User: How does a binder grip a row of strands and a loop where greasy side chains lie among charged ones? The target is a DUF3168 domain-containing protein from the Rhizobium/Agrobacterium group.

Target sequence: MASPDLELQGAIVARLKARTALTAIVAQRIYDRPPTNAAFPYVEYGESQVIRDDVTCLKSNLIYVTMHVWSQYSGGFKELKEIIHEVVEALDEAPLVLPSHRLVSITRRDTRHIKDPDEVTTHGVVEFLALVETSA

Starting minibinder: NKMDELIREFEKKLKAAAKKKGLPISKEMMKKAKKLAKRALKQMPDDDYDERLRLVDDAVKFVILKLERMKKLAEAKQ

The predicted pose of the binder on its target:
């Protein structure tokens, strides 16, 4: 039985890689750790925070997931916004299946756009909130 | 103190959300829910009070989803 955090990551990455509208933009460049000199654009599976609930009913976890989107499109934020849209559409309220845990809910929590100091790279931050129940 | 204020806000919002959805919440479950909310707030500190309130909203949503899950499980056993 893998951790709920690890199983959620696997399900998220698989879902993103299966979304044709997203892969048309980023190909298979959906990374846990981007390679040195990764080609743009790409998606990075970022930080997660796990808050364990063993105090109420049904053992479960509240999981915050941060995704990062990176783009160097010369025409501004268009490409970044397109990628963020496809990531959100793939994951918001998605019925992900985890190997040993039960996803009760995953929803978009926040999105932000950032222009890097180099004025060429744009950076998107997309946050999700997931409730993951331990299967009996 | 500020933690006590956040937990009072949590309780108020949870009661309102539970009532709106027809989900009864016992005194014991409310006590447990407050314990969870406090755990989340301590684990994810922030200087911005609005961000602290946003985490309260996340915790309310989380508990509501668990109450809905428990209701469905109880109905399935009948």
């Amino acid at each position: 039985m893998a951790s709920p955090d690890l199983e959620l990551q696997g399900a998220i990455v698989a879902r993103l890689k299966a979304r044709t509208a997203l892969t048309a933009i980023v190909a298979q460049r959906i990374y846990d750790r981007p390679p040195t000199n990764a080609a743009f654009p790409y998606v990075e599976y970022g930080e997660s925070q796990v808050i364990r609930d063993d105090v109420t009913c049904l053992k479960s976890n509240l999981i915050y997931v941060t995704m990062h989107v990176w783009s160097q499109y010369s025409g501004g934020f268009k490409e970044l916004k397109e990628i963020i849209h496809e990531v959100v559409e793939a994951l918001d309220e998605a019925p992900l299946v985890l190997p040993s845990h039960r996803l009760v809910s995953i929803t978009r929590r926040d999105t932000r756009h950032i222009k890097d100091p180099d004025e060429v790279t744009t950076h998107g931050v997309v946050e999700f909130l997931a409730l993951v129940e331990t299967s009996a | 103190n500020k933690m006590d204020e956040l937990i009072r806000e949590f309780e108020k919002k949870l009661k309102a959300a539970a009532k709106k959805k027809g989900l009864p919440i016992s005194k014991e479950m409310m006590k447990k829910a407050k314990k969870l909310a406090k755990r989340a707030l301590k684990q994810m500190p922030d200087d911005d009070y609005d961000e602290r309130l946003r985490l309260v909203d996340d915790a309310v949503k989380f508990v509501i989803l668990k109450l809905e899950r428990m209701k469905k499980l109880a109905e399935a056993k009948q």

Expert: It has to cover the nonpolar patches while giving nearby charges partners or access to water. This binder uses mainly its second and third helices. All structures and binding effects here are computed, and none is measured.

User: The first round makes the binder substitutions D58Q and F62I. D58 bonds to target Y64 and R109, while F62 lies against target D53, N61, L62 and L131. Where does this variant stand against the reference, meaning the best design so far?

Expert: Far behind in predicted binding, with no reliable placement on the target. Glutamine cannot keep the salt bridge to target R109, which may matter, but either substitution could be responsible.

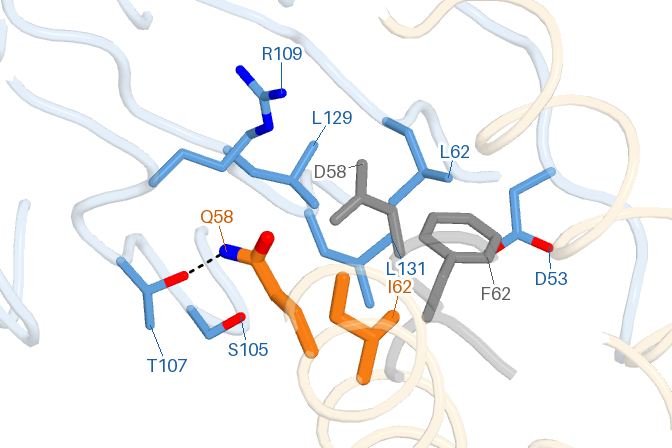
F62I and D58Q near target L62, R109 and L131, with old side chains gray, new ones orange and target residues blue. The close-ups each come from a single predicted structure, whose polar contacts are dashed; only those that persist from model to model count as bonds in the text.

User: Binder L36 touches target D53, V55 and T56, D58 pairs with target R109, and L65 meets target L131. Do L36Q, D58Q and L65R improve recognition?

Expert: No, predicted recognition worsens greatly, and no dependable complex emerges. Making two nonpolar contacts polar plausibly adds to the cost of losing the acid.

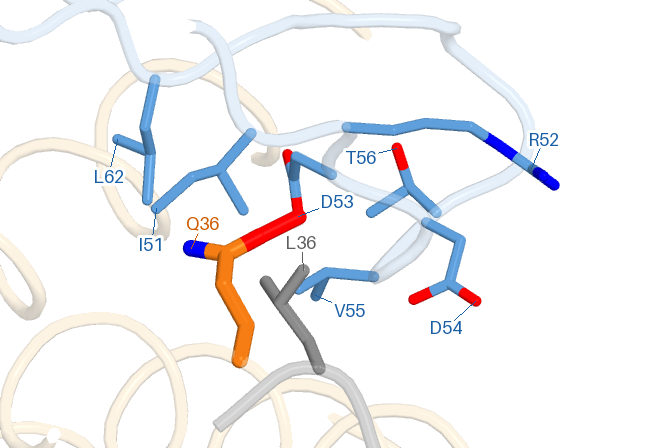
L36Q beside target D53, V55 and T56.

User: Binder M29 rests on target T56, and K61 hydrogen-bonds to target T107. What's the likely effect of M29I with K61Y?

Expert: A predicted loss in binding. I29 makes no lasting contact, and Y61 only grazes target S105, T107 and L129, so neither seems to replace what it removes.

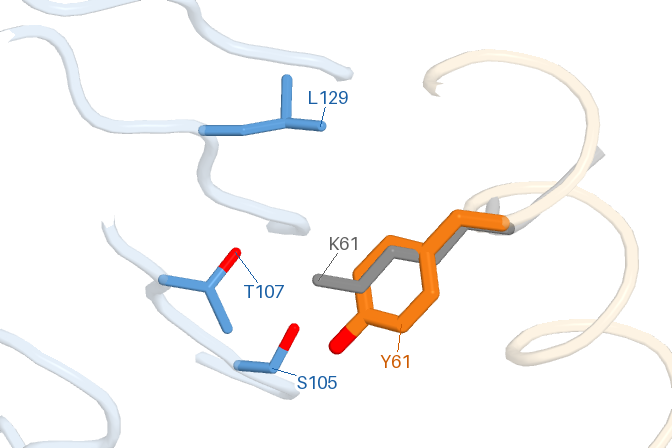
K61Y beside target S105, T107 and L129.

User: Next come L36F, F62A and M70L. The old residues touch, respectively, target D53, V55 and T56; the patch around target L62; and target C57 and L58. Is this variant worse than the reference?

Expert: No, it is predicted to bind better and becomes the reference. F36 spans target I51, R52, D53, V55 and L62. A62 still meets target L62 and L131, and L70 touches target T56 and L58. Removing one ring may make room for the other, though no substitution is tested alone.

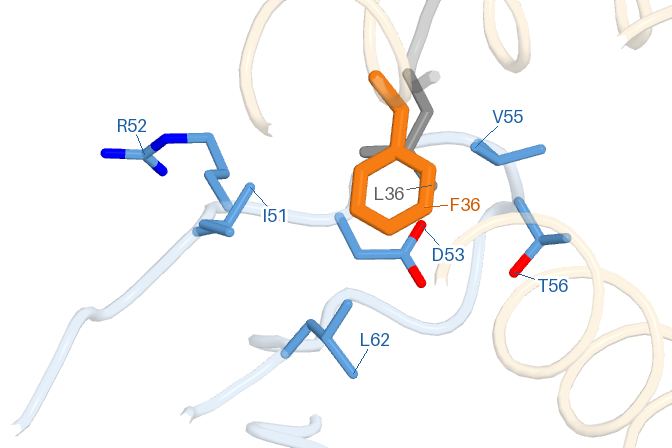
L36F among target I51, R52, D53, V55 and L62.

User: Binder R39 pairs with target D54 and bonds to the backbone of target R52, while D58 holds target Y64 and R109. Where does R39Y with D58Y stand?

Expert: Far behind the reference in the predictions, without a trustworthy binding position. Giving up both salt bridges is a plausible cause.

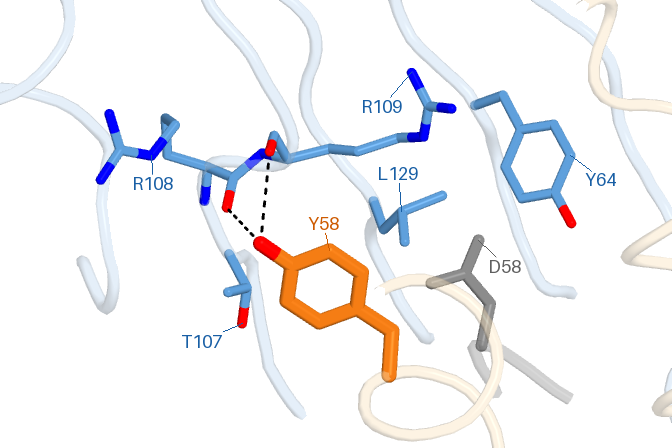
D58Y near target Y64, R109 and L129.

User: Binder A33 touches target V55, M44 covers target Q49, I51 and Y64, and K66 bonds to target L58 and S60. Do A33L, M44W and K66H improve recognition?

Expert: No, computed recognition falls sharply, and the binder's placement is uncertain. Leucine and tryptophan may crowd the interface, while histidine may not reach lysine's partners.

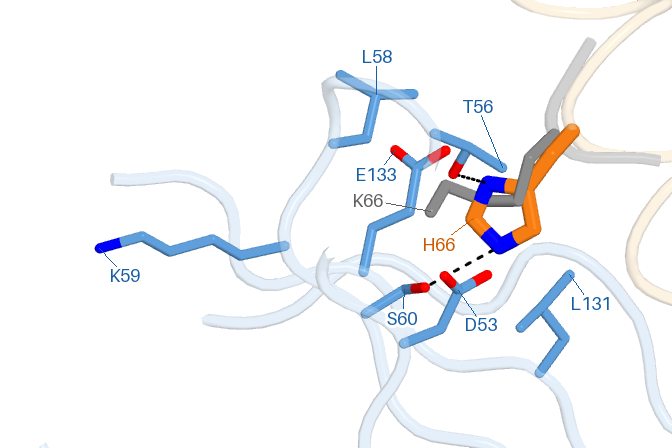
K66H near target L58, S60 and L131.

User: What's the likely effect of A33L, A40D and L67I? The alanines touch target V55 and I51, respectively, and L67 just brushes target T56.

Expert: A large predicted loss, with no convincing docked arrangement. Burying an acid against nonpolar target I51 could be costly, although A33L is also suspect.

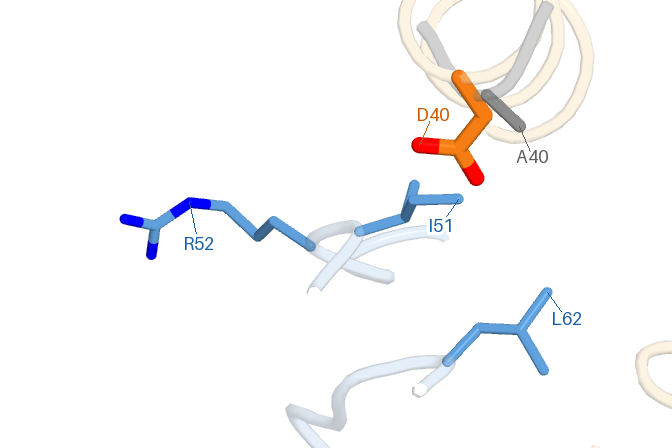
A40D near target I51, R52 and L62, with the variant overlaid on the earlier design's pose.

User: Binder F36 covers the patch around target I51 and V55, and L67 skims target T56. Is F36H with L67H worse than the reference?

Expert: Yes, it is predicted to be much worse, and its geometry is unresolved. Histidine keeps a ring at binder position 36, but is probably too polar for that patch. L67H may contribute too.

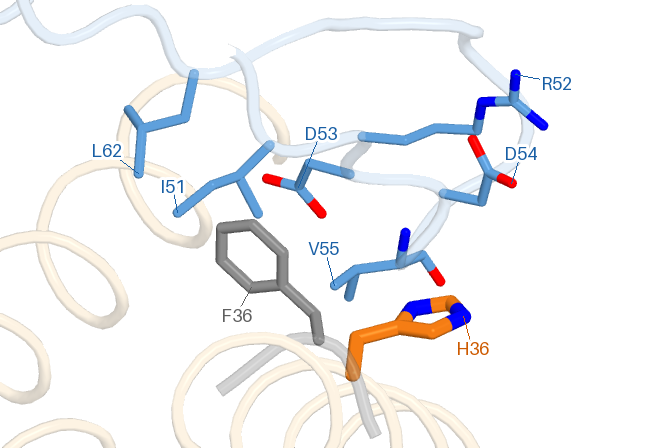
F36H among target I51, D53, V55 and L62.

User: Binder M44 lies on target Q49, I51 and Y64, while A62 and L65 share target L131. Where do M44R, A62L and L65F leave the design?

Expert: Far behind in modelled binding. R44 gains a salt bridge to target E127, the new leucine reaches target D53, and F65 meets target V104 and E133. However, binder F36 loses target I51 and R52, suggesting that added bulk disturbs the existing fit.

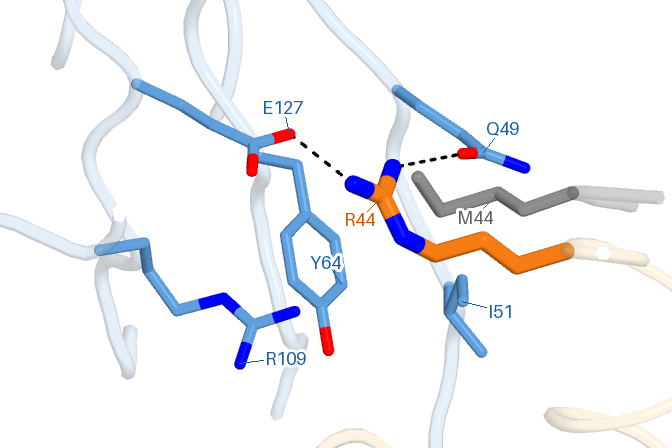
M44R near target Q49, Y64, R109 and E127.

User: Binder A62 touches target L62 and L131, and L73 touches target L58. Does A62Y with L73F improve recognition?

Expert: No, predicted recognition worsens. Y62 hydrogen-bonds to target D53 and S60, and F73 keeps target L58, but F36 loses target R52 and V55. The rings at binder positions 36 and 62 may compete for space.

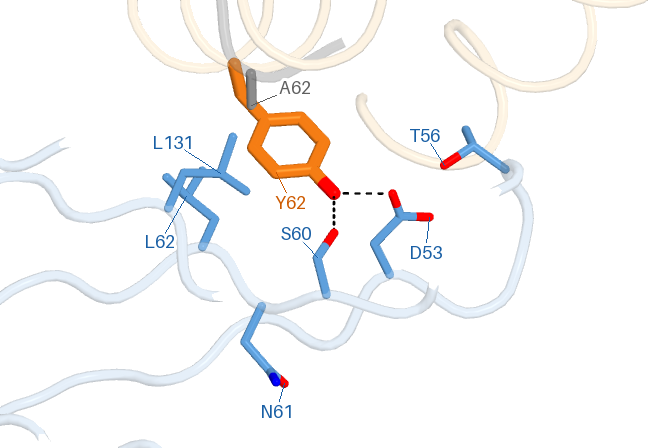
A62Y among target D53, S60, L62 and L131.

User: Binder A40 meets target I51, and K66 bonds to target S60 and the backbone of target L58. What's the likely effect of A40V with K66R?

Expert: A predicted gain, making this the new reference. V40 touches target I51 and Y64. R66 keeps the bond to target S60, lies against target V104 and takes over binder R69's salt bridge to target E133. Fuller packing, the new charge pairing or both could explain the gain.

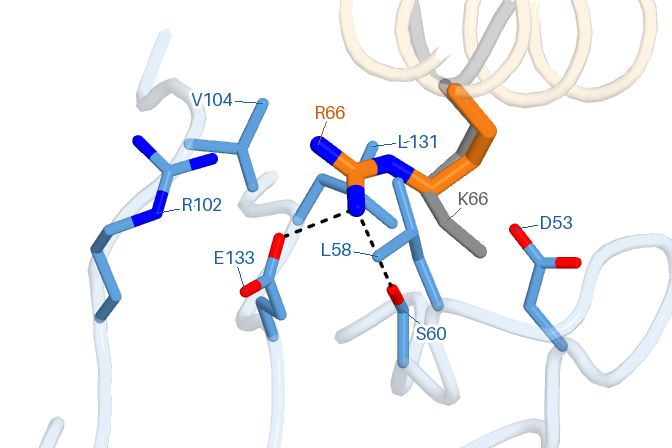
K66R near target S60, R102, V104 and E133.

User: Binder L55 and D58 both contact target Y64, while D58 and R66 pair with target R109 and E133, respectively. Is a variant with L55W, D58Y and R66T worse?

Expert: Yes, far worse by prediction, with no credible bound arrangement. Two salt bridges become impossible, and two large rings may crowd target Y64.

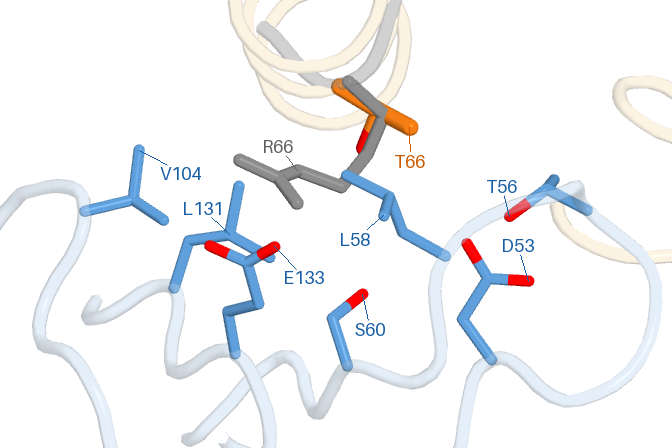
R66T near target S60, V104 and E133.

User: Binder V40 sits against target I51 and Y64, and L65 against target V104 and L131. Where does V40L with L65V stand?

Expert: Far behind the reference in computed binding. L40 keeps the same partners, V65 retains only target L131, and R66 also loses target V104. Side-chain length may matter here, but these modest changes don't fully explain so large a drop.

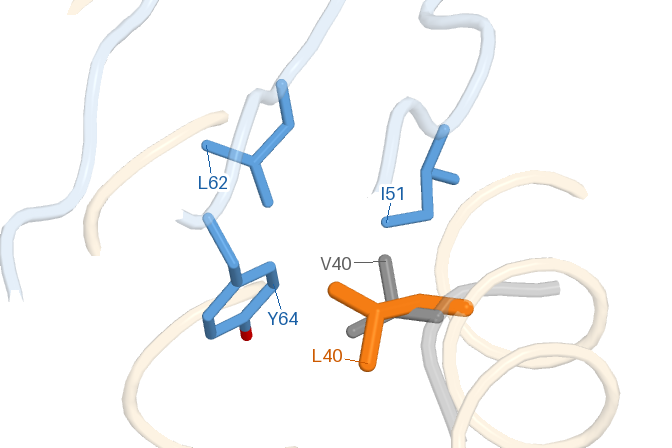
V40L beside target I51, L62 and Y64.

User: Binder K32 touches target V55, and R39 engages target I51, R52 and D54. Do K32H and R39W improve recognition?

Expert: No, it is expected to worsen greatly. H32 and W39 bond to the target backbone at V55 and R52, respectively, but the salt bridge to target D54 disappears, and F36 loses target I51 and R52. Those losses probably outweigh any gains.

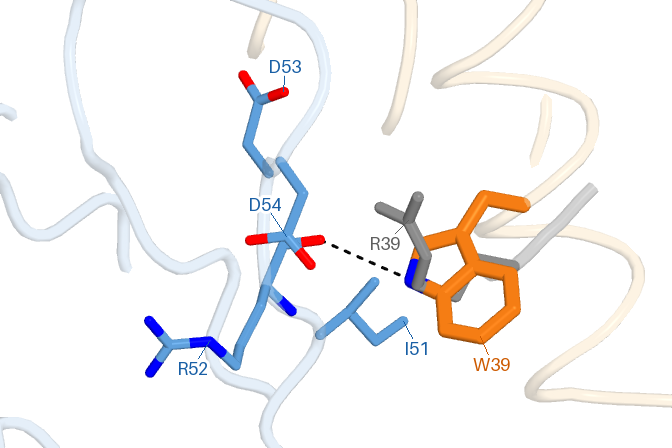
R39W beside target I51, R52 and D54.

User: What's the likely effect of K32N, E51K and D58W? K32 rests on target V55, and both acids pair with target R109.

Expert: A predicted loss, and the binder shifts position. N32 bonds to the backbone of target D54, K51 pairs with target D110, and W58 lies across target L62, S105, T107 and L129. The new packing apparently cannot repay the lost salt bridges to target R109 and D54.

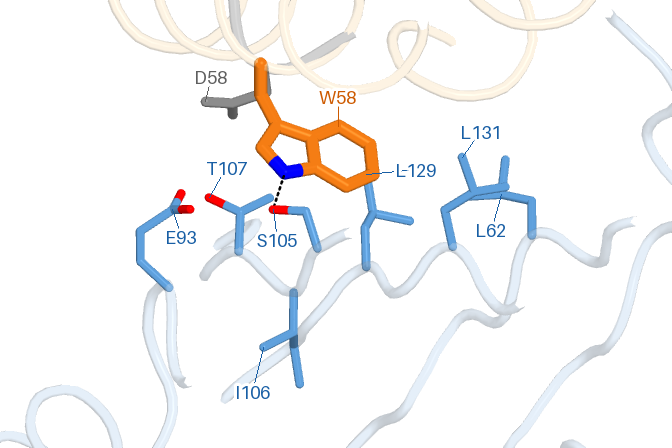
D58W near target L62, S105, T107 and L129, with the old binder overlaid on the new pose.

User: Binder R54 bonds to the backbone of target R109, and R69 leans on target L58 and R102, so each sits near a like charge. Is R54W with R69L worse?

Expert: Yes, predicted binding is much weaker. W54 lies against target R109 and D110 without the backbone bond, and L69 touches target V104 instead of its former partners. The arginines' contacts may be worth more than any repulsion costs.

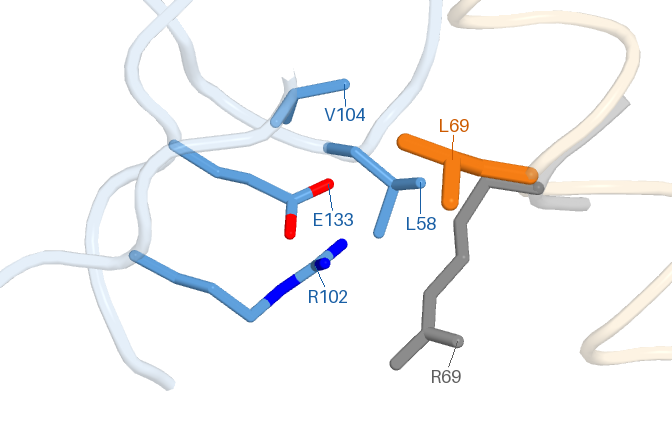
R69L near target L58, R102 and V104.

User: Which design is best overall?

Expert: The one carrying L36F, A40V, F62A, K66R and M70L. It is predicted to bind far better than the start, with a confidently modelled interface.

Final sequence: NKMDELIREFEKKLKAAAKKKGLPISKEMMKKAKKFAKRVLKQMPDDDYDERLRLVDDAVKAVILRLERLKKLAEAKQ

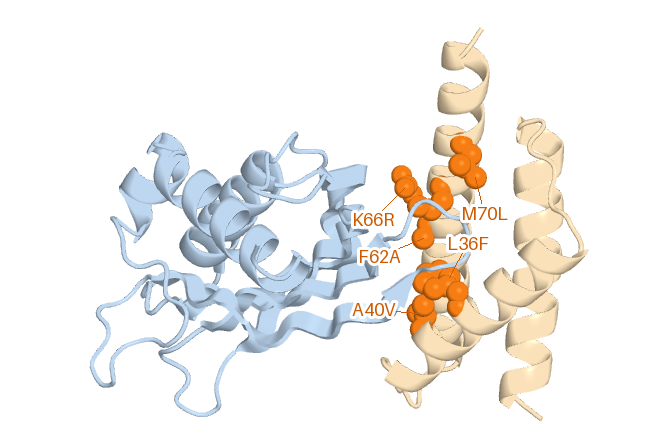
The final complex, with the target pale blue, the binder pale orange and side chains that differ from the start as orange spheres.

User: What does this target want from a binder?

Expert: The predictions favor a closely fitted nonpolar center, though grouped substitutions leave individual roles inferred. That means an aromatic ring at binder position 36 over target I51, V55 and L62, valine at binder position 40, a small residue at 62, and leucines at 65 and 70.

Around that center, they favor complementary charges: binder R39 with target D54, binder D58 with target R109, and binder R66 with target E133, supported by hydrogen bonds from binder R54 and K61. They disfavor polar residues in the center, extra bulk at binder positions 40 and 62, and aromatic replacements for the charged contacts, even when those add new interactions.